The target is a bacterial DUF5615 domain-containing protein.

Target sequence: MKFLLDMNLTPDWLRVFTAAGWDAIHWSTIGDHRATDEVIMKWARDNAYVIVTHDLDFSALLAATRAVGPSVIQVRTQNVLPDALRVVLINAIEQFRRELEEGALISIDPQRARARILPFD

Starting binder sequence: QRRRLLRKFERFQRLHRQRRNRRGRRRVLEFFQDFFDDFQDAYEEYRRHRRRGDEDFDYENYLSEEEKREMMREFRELLRELLREQ

Structure prediction before any mutation:
């Protein structure tokens, strides 16, 4: 799986993914820093990336459009550094690998991860 | 569960109507997340019992399939309006 980190995550998050052996990029290295969430979603879908974000707008977009992808991992705590969530994130990706490959929203907080299959309905 | 979801949806609609700026928009999005989690959890519970044919489950305490569909339609429209503002 390939992961795309949006502008609301620090590049420090890349190390979490690459240390686990996953391909990951940060949007700042490939796209317009002012790009809309819709532009980022289209790019991720077209290039088969899973989006990783703190942003509430991606889940709202998935709900509003009934989109089947891209898969999104939403990290719900913005005050938590990558190391604090590293284990929960890695475990969630491994646990929900099939769902992420088929289209899902994964929500992550310090206590647990939840998966919801796309499209929402 | 049903009454709780209906009250939350009414609050979502109110917050949506009263938004004036980026702070109001963010407040609506934050409440969306809380509401959406509760909504999906309740619907999954309803479906689980319905699939089993559980005659003793309190279906009247949950939204029916039609009510769920209607609420989601309204909910999506409000989300589309909100997302257009950015």
């Amino acid at each position: 799986m390939k992961f795309l980190l949006d502008m609301n995550l620090t590049p420090d998050w890349l190390r979490v993914f690459t240390a686990a052996g996953w391909d990951a990029i940060h949007w700042s290295t490939i796209g317009d820093h002012r790009a809309t969430d819709e532009v980022i979603m289209k790019w991720a879908r077209d290039n088969a990336y899973v989006i990783v974000t703190h942003d509430l707008d991606f889940s709202a977009l998935l709900a509003a459009t009934r989109a089947v992808g891209p898969s999104v991992i939403q990290v719900r705590t913005q005050n938590v550094l990558p190391d604090a969530l590293r284990v929960v994130l890695i475990n969630a990706i491994e646990q929900f690998r099939r769902e992420l490959e088929e289209g899902a929203l994964i929500s992550i907080d310090p206590q647990r991860a939840r998966a919801r299959i796309l499209p929402f309905d | 569960q049903r009454r709780r979801l209906l009250r939350k949806f009414e609050r979502f609609q109110r917050l949506h109507r009263q938004r004036r700026n980026r702070r109001g928009r963010r407040r609506v999005l934050e409440f969306f997340q809380d509401f959406f989690d509760d909504f999906q959890d309740a619907y999954e519970e309803y479906r689980r019992h319905r699939r089993r044919g559980d005659e003793d489950f309190d279906y009247e305490n949950y939204l029916s399939e039609e009510e769920k569909r209607e609420m989601m339609r309204e909910f999506r429209e409000l989300l589309r309006e909100l997302l257009r503002e950015q």

All structures and binding outcomes here are predictions, with no affinity measurements behind them.

## Mutant 1: p.Arg76Leu

In helix 3 of the starting binder, the first parent sequence, Arg76 hydrogen-bonds to the backbone of target Ala63 and Phe120 and rests against Ala64 and the like-charged Arg66. With p.Arg76Leu, predicted affinity decreases, and the edit is dropped. Leucine only grazes target Ala63, Ala64 and Arg66. Losing the hydrogen bonds probably costs more than relieving the charge repulsion gains.

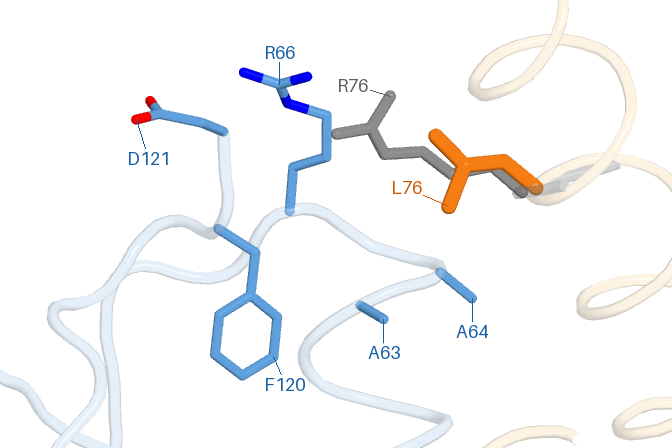
Binder edit p.Arg76Leu, with the old side chain gray, the new one orange, and target Ala63, Ala64, Arg66 and Phe120 blue. Each close-up shows one of several predicted models, with close polar atoms joined by dashes; the text follows the consensus of the predictions, so the two can differ.

## Mutant 2: p.Gln40Met and p.Leu83Ile

Binder Gln40, in helix 2, lies against target Arg116, while binder Leu83, in helix 3, meets target Ala60 and Leu61. Together, p.Gln40Met and p.Leu83Ile are predicted to be beneficial, and both enter the parent sequence.

Met40 keeps the contact with target Arg116, Ile83 touches target Glu38 and Leu61, and binder Gln86 gains a hydrogen bond to target Asp37. Methionine may suit the hydrocarbon stretch of the arginine side chain, but this mutant cannot separate the two edits.

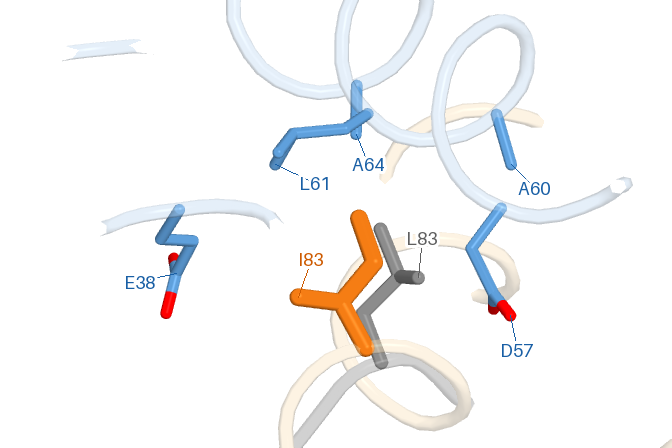
Binder edit p.Leu83Ile beside target Glu38, Ala60 and Leu61.

## Mutant 3: p.Asp41Ile and p.Gln86His

Binder Asp41 forms salt bridges from helix 2 to target Arg114 and Arg116, and the binder's terminal Gln86 hydrogen-bonds to target Asp37. The mutant carrying p.Asp41Ile and p.Gln86His ranks far lower and is discarded. The model cannot place it reliably on the target. Removing an acid from beside the arginines is a plausible cause, although the histidine may contribute.

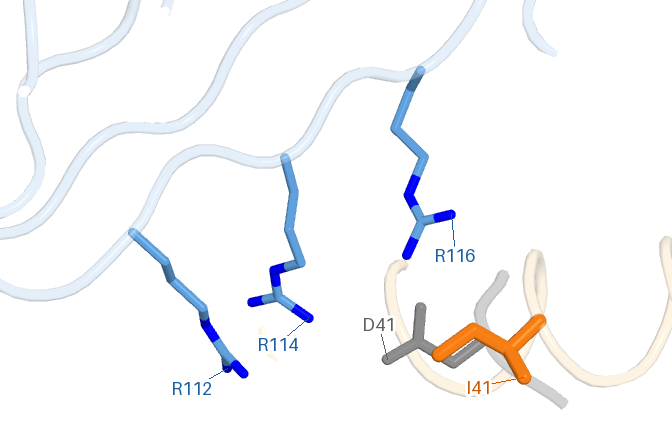
Binder edit p.Asp41Ile with target Arg112, Arg114 and Arg116.

## Mutant 4: p.Ile83His

The edit p.Ile83His puts a polar ring where the binder's isoleucine touches target Glu38 and Leu61. By the model, this mutant is less likely to bind, so Ile83 stays. Histidine keeps both neighbours and adds a hydrogen bond to Glu38. An extra hydrogen bond need not help, since polar groups must shed water to form it, and an aliphatic side chain probably suits target Leu61 better.

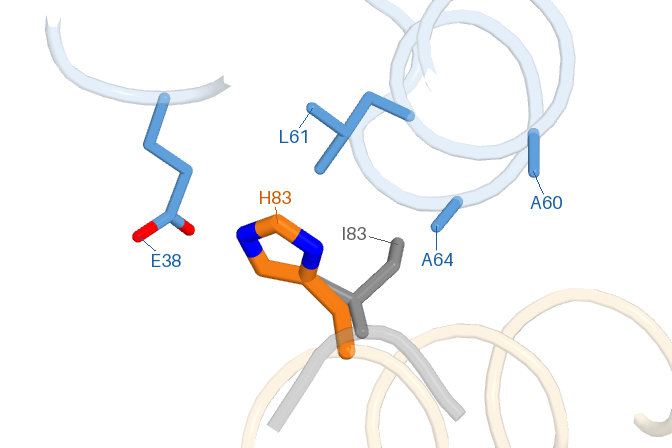
Binder edit p.Ile83His near target Glu38, Ala60 and Leu61.

## Mutant 5: p.Glu30Tyr and p.Phe36Glu

Both edits fall in helix 2, where binder Glu30 just brushes target Leu56 and binder Phe36 sits against target Phe120. Predicted affinity decreases sharply with p.Glu30Tyr and p.Phe36Glu, and neither is kept. No dependable bound arrangement emerges. Placing a carboxylate at a nonpolar contact is likely to be costly, though the tyrosine's share is unknown.

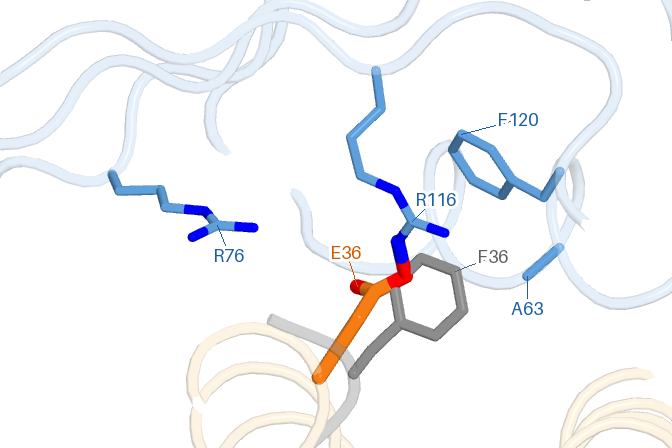
Binder edit p.Phe36Glu with target Ala63, Arg116 and Phe120.

## Mutant 6: p.Tyr43Trp

Binder Tyr43, in helix 2, has no lasting contact with the target, and p.Tyr43Trp enlarges its aromatic side chain. The mutant ranks higher and becomes the parent sequence. Tryptophan makes no lasting contact either, and binder Phe32 loses touch with target Ala60. The contacts do not explain this gain.

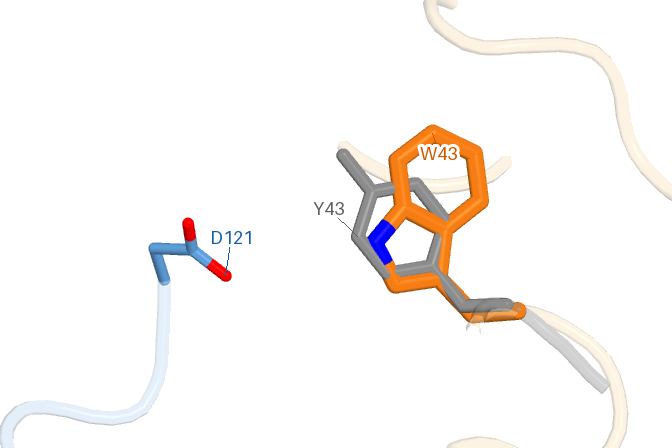
Binder edit p.Tyr43Trp, shown with target Asp121.

## Mutant 7: p.Gln86Arg

At the binder's C-terminus, Gln86 hydrogen-bonds to the side chain and backbone of target Asp37. The edit p.Gln86Arg is predicted to be deleterious and is left behind.

Arginine forms salt bridges with target Asp37, Asp55 and Asp57, but packing shifts elsewhere. Binder Phe32 trades target Ala63 for Ala60, binder Gln33 leaves target Arg76, and binder Ile83 leaves target Glu38. Charge pairs at a flexible chain end may be worth too little to offset these changes.

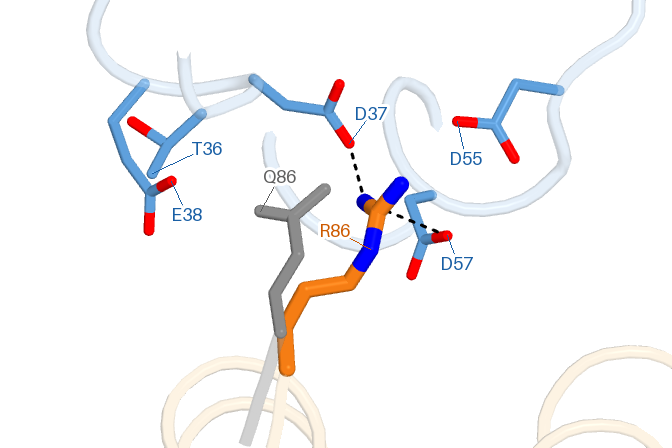
Binder edit p.Gln86Arg among target Asp37, Asp55 and Asp57.

## Mutant 8: p.Leu29Tyr

Binder Leu29 makes a hydrophobic contact from helix 2 to target Leu56. After p.Leu29Tyr the design ranks lower, so leucine is retained. Tyrosine lies against target Asp57 and Ala60 instead, and the salt bridge from binder Arg25 to Asp57 disappears. The larger ring seems both to abandon a well-matched partner and to disturb a neighbouring charge pair.

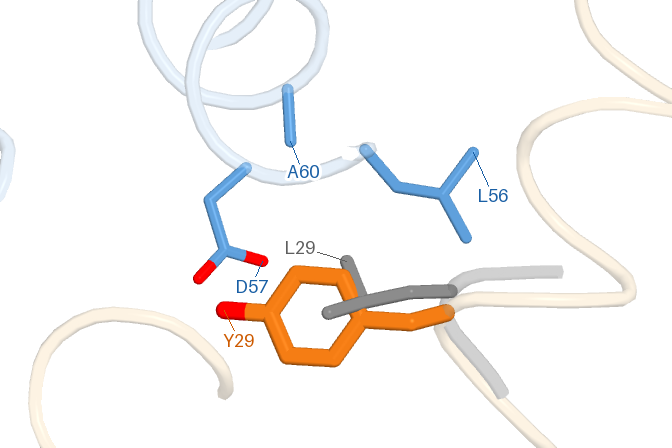
Binder edit p.Leu29Tyr beside target Leu56, Asp57 and Ala60.

## Mutant 9: p.Met40His

The edit p.Met40His replaces the binder methionine that lies against target Arg116. The model makes this mutant much less likely to bind, and the parent sequence stands. Histidine still touches Arg116, but binder Asp37 loses its salt bridge to that residue. A rigid, polar ring may accommodate the arginine less well than a flexible, nonpolar chain does.

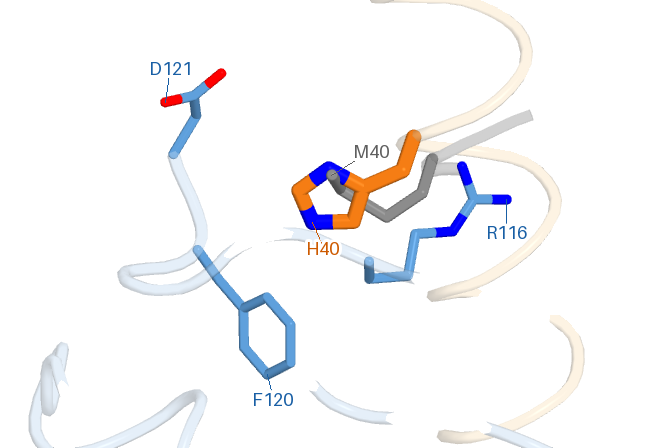
Binder edit p.Met40His with target Arg116, Phe120 and Asp121.

## Mutant 10: p.Arg25Lys

Binder Arg25, in helix 2, forms a salt bridge with target Asp57, and p.Arg25Lys preserves its positive charge. Predicted affinity decreases, and the edit is not adopted. Lysine finds no stable partner, binder Gln86 loses its hydrogen bonds to target Asp37, and binder Ile83 parts from target Glu38. Charge alone appears insufficient: arginine's reach and forked guanidinium group probably matter.

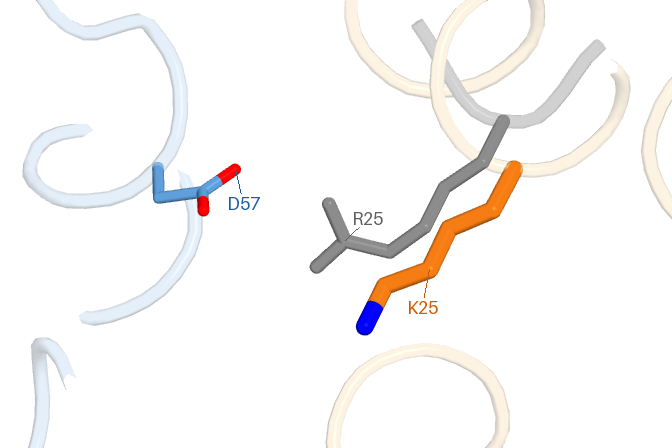
Binder edit p.Arg25Lys, shown with target Asp57.

## Mutant 11: p.Arg25Met

With p.Arg25Met, the same binder arginine, paired with target Asp57, gives way to a long, uncharged side chain. This mutant ranks lower than the parent sequence and is set aside. Methionine does not engage the target, and the same contacts of binder Ile83 and Gln86 vanish. The shared pattern suggests that Arg25 helps seat the end of helix 3 as well.

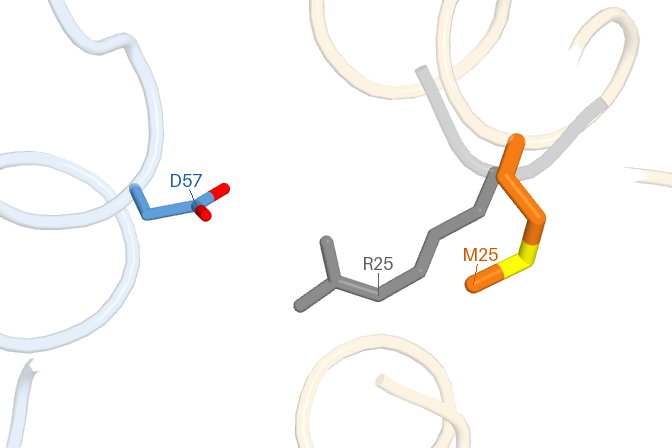
Binder edit p.Arg25Met, shown with target Asp57.

## Mutant 12: p.Phe36Met

In the parent sequence, binder Phe36 nestles against target Ala63 and Phe120. The edit p.Phe36Met, which keeps the position hydrophobic, is predicted to be strongly deleterious and is rejected. Methionine only skims Ala63 and misses Phe120, while binder Asp37 loses its salt bridge to target Arg116. The site seems to need the broad, flat surface of a phenyl ring as well as its hydrophobicity.

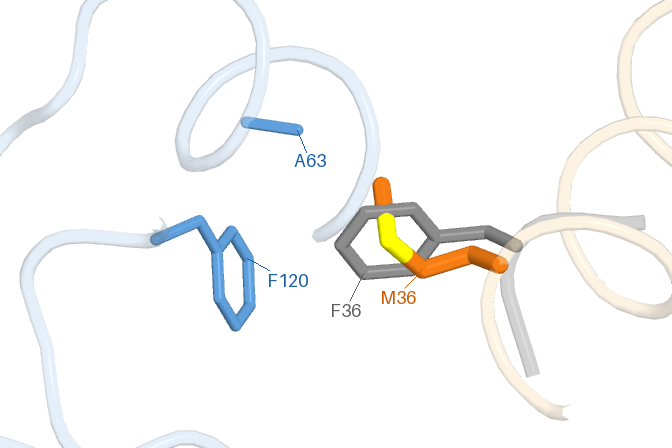
Binder edit p.Phe36Met beside target Ala63 and Phe120.

## Mutant 13: p.Gln33Phe

From helix 2, binder Gln33 hydrogen-bonds to target Ser59 and Gln74 and touches target Arg76. The edit p.Gln33Phe exchanges its amide for a nonpolar ring. Predicted affinity increases, and Phe33 joins the parent sequence.

The ring settles against target Ser59 and Ala60. Binder Arg26 now reaches target Leu56, and binder Glu30 gains a salt bridge and a backbone hydrogen bond to target Arg76. Meanwhile, binder Asp37 gives up that arginine, and binder Phe32 and Phe36 leave target Ala63. The new packing and rearranged charge pairs probably outweigh what is lost.

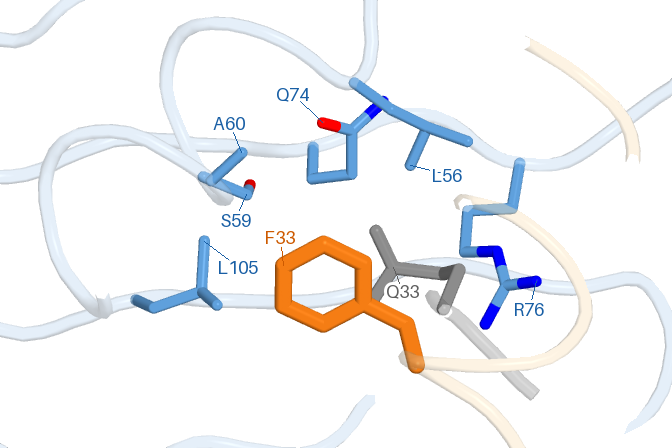
Binder edit p.Gln33Phe among target Ser59, Ala60, Gln74 and Arg76.

## Mutant 14: p.Met40Glu and p.Leu79Pro

Binder Met40 contacts target Arg116, and binder Leu79, in helix 3, contacts target Ala63. With p.Met40Glu and p.Leu79Pro, the design is far less likely to bind, by the model, and both edits are dropped. Its position on the target becomes uncertain. Proline lacks a backbone amide hydrogen and may break the helix, while glutamate removes a nonpolar contact surface. Either could be responsible.

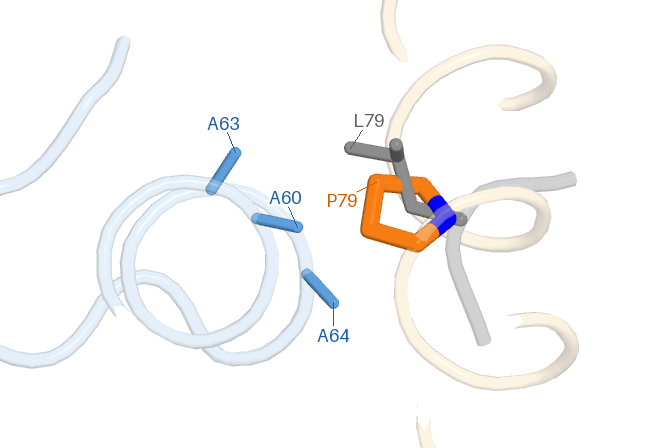
Binder edit p.Leu79Pro near target Ala60, Ala63 and Ala64.

## Mutant 15: p.Met40Gln

The edit p.Met40Gln restores the starting residue where the binder's methionine meets target Arg116. The mutant ranks far lower, so Met40 remains. Glutamine still touches Arg116, but binder Arg26 loses target Leu56 and binder Glu30 loses target Arg76. This reversal isolates the value of methionine in the current parent sequence. As with histidine, a polar side chain appears to be a poor substitute even when the contact survives.

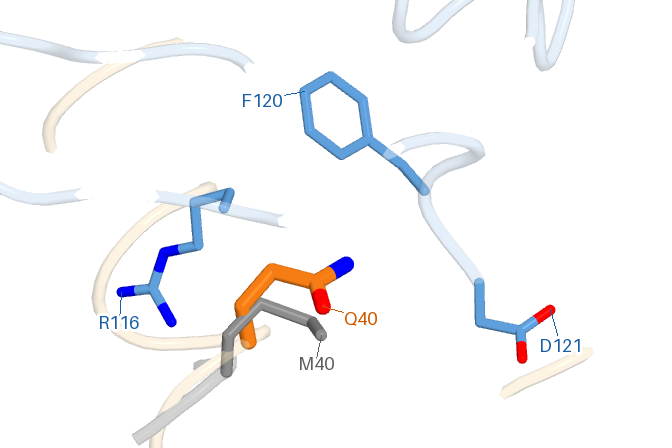
Binder edit p.Met40Gln with target Arg116, Phe120 and Asp121.

## Mutant 16: p.Arg25Ser and p.Phe36Tyr

Here p.Arg25Ser shortens the binder residue paired with target Asp57, and p.Phe36Tyr adds a hydroxyl to the binder ring against target Phe120. The pair is predicted to be highly deleterious and is not carried forward.

Serine makes no persistent contact. Tyrosine keeps Phe120 and also touches target Arg116, which binder Met40 no longer does. The lost salt bridge to Asp57 probably hurts, and tyrosine may displace the methionine, but its separate effect is untested.

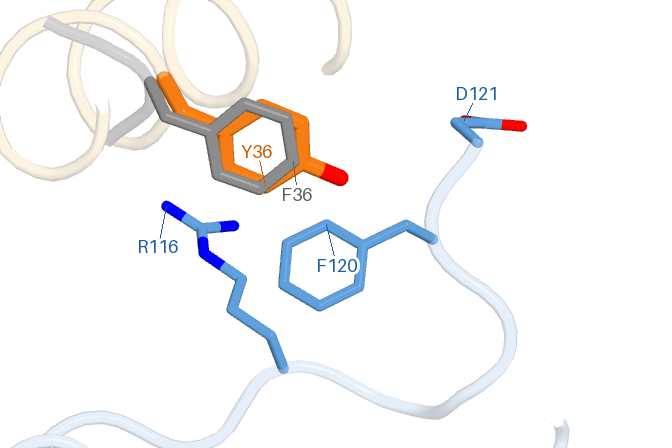
Binder edit p.Phe36Tyr beside target Arg116, Phe120 and Asp121.

## Mutant 17: p.Asp37Lys

Binder Asp37, in helix 2, forms salt bridges with target Arg114 and Arg116, and its backbone hydrogen-bonds to Arg116. When p.Asp37Lys reverses the charge, predicted affinity decreases steeply, and the aspartate is kept. The model finds no convincing complex. Lysine most likely turns attraction into repulsion at this basic patch.

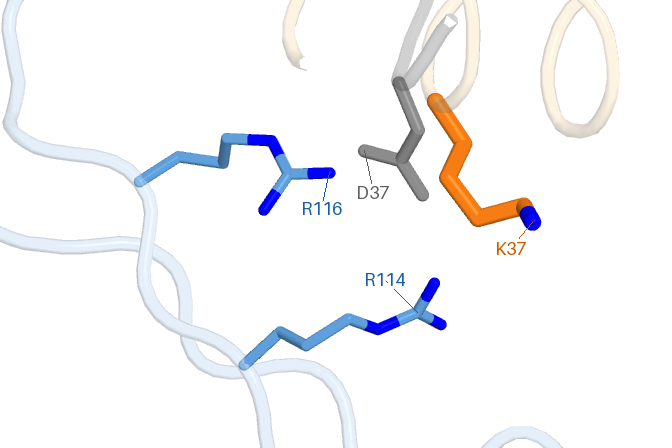
Binder edit p.Asp37Lys with target Arg114 and Arg116.

## Mutant 18: p.Arg25Tyr

The edit p.Arg25Tyr puts a phenol in place of the binder arginine that pairs with target Asp57. This mutant ranks far lower, leaving the parent sequence unchanged. Tyrosine hydrogen-bonds to Asp57, but binder Arg26 and Glu30 lose their hold on target Leu56 and Arg76, respectively. A neutral donor seems unable to replace the salt bridge, and fitting the ring may shift this part of helix 2.

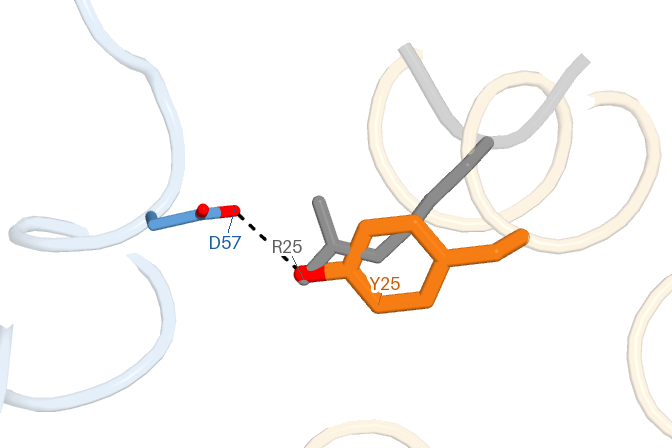
Binder edit p.Arg25Tyr, shown with target Asp57.

## The final design and what the target wants

The best design overall is mutant 13, which carries p.Gln33Phe, p.Gln40Met, p.Tyr43Trp and p.Leu83Ile. It ranks far higher than the starting binder, and its interface is predicted with confidence.

Final binder sequence: QRRRLLRKFERFQRLHRQRRNRRGRRRVLEFFFDFFDDFMDAWEEYRRHRRRGDEDFDYENYLSEEEKREMMREFRELLRELIREQ

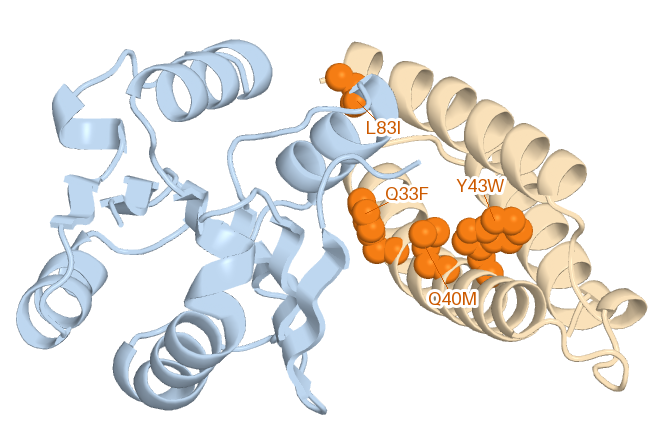
The final complex, with the target pale blue, the binder pale orange, and side chains that differ from the start as orange spheres.

The predictions favor a helix 2 with a nonpolar middle and matched charges on either side. Binder Leu29 meets target Leu56, binder Phe33 covers target Ser59 and Ala60, binder Phe36 sits on target Phe120, and binder Met40 lies against target Arg116. Acids face the target's arginines: binder Asp37 and Asp41 pair with Arg114 and Arg116, binder Glu44 with Arg116, and binder Glu30 and Asp34 with target Arg76. Opposite target Asp57, arginine is preferred at binder position 25 over every alternative tried.

In helix 3, the predictions favor aliphatic side chains, with binder Leu79 on target Ala63 and binder Ile83 on target Ala60 and Leu61. They also prefer arginine to leucine at binder position 76, glutamine to arginine at the C-terminus, and tryptophan to tyrosine at position 43, the last without an evident interface reason.

The predictions argue against removing or reversing the acids facing target Arg114 and Arg116, replacing binder Arg25 or Phe36, and putting polar residues at binder positions 40 or 83. Tyrosine at position 29 is also disfavored, as is probably proline within helix 3. A new hydrogen bond or salt bridge does not by itself raise predicted affinity, so it should be weighed against the contacts it disturbs.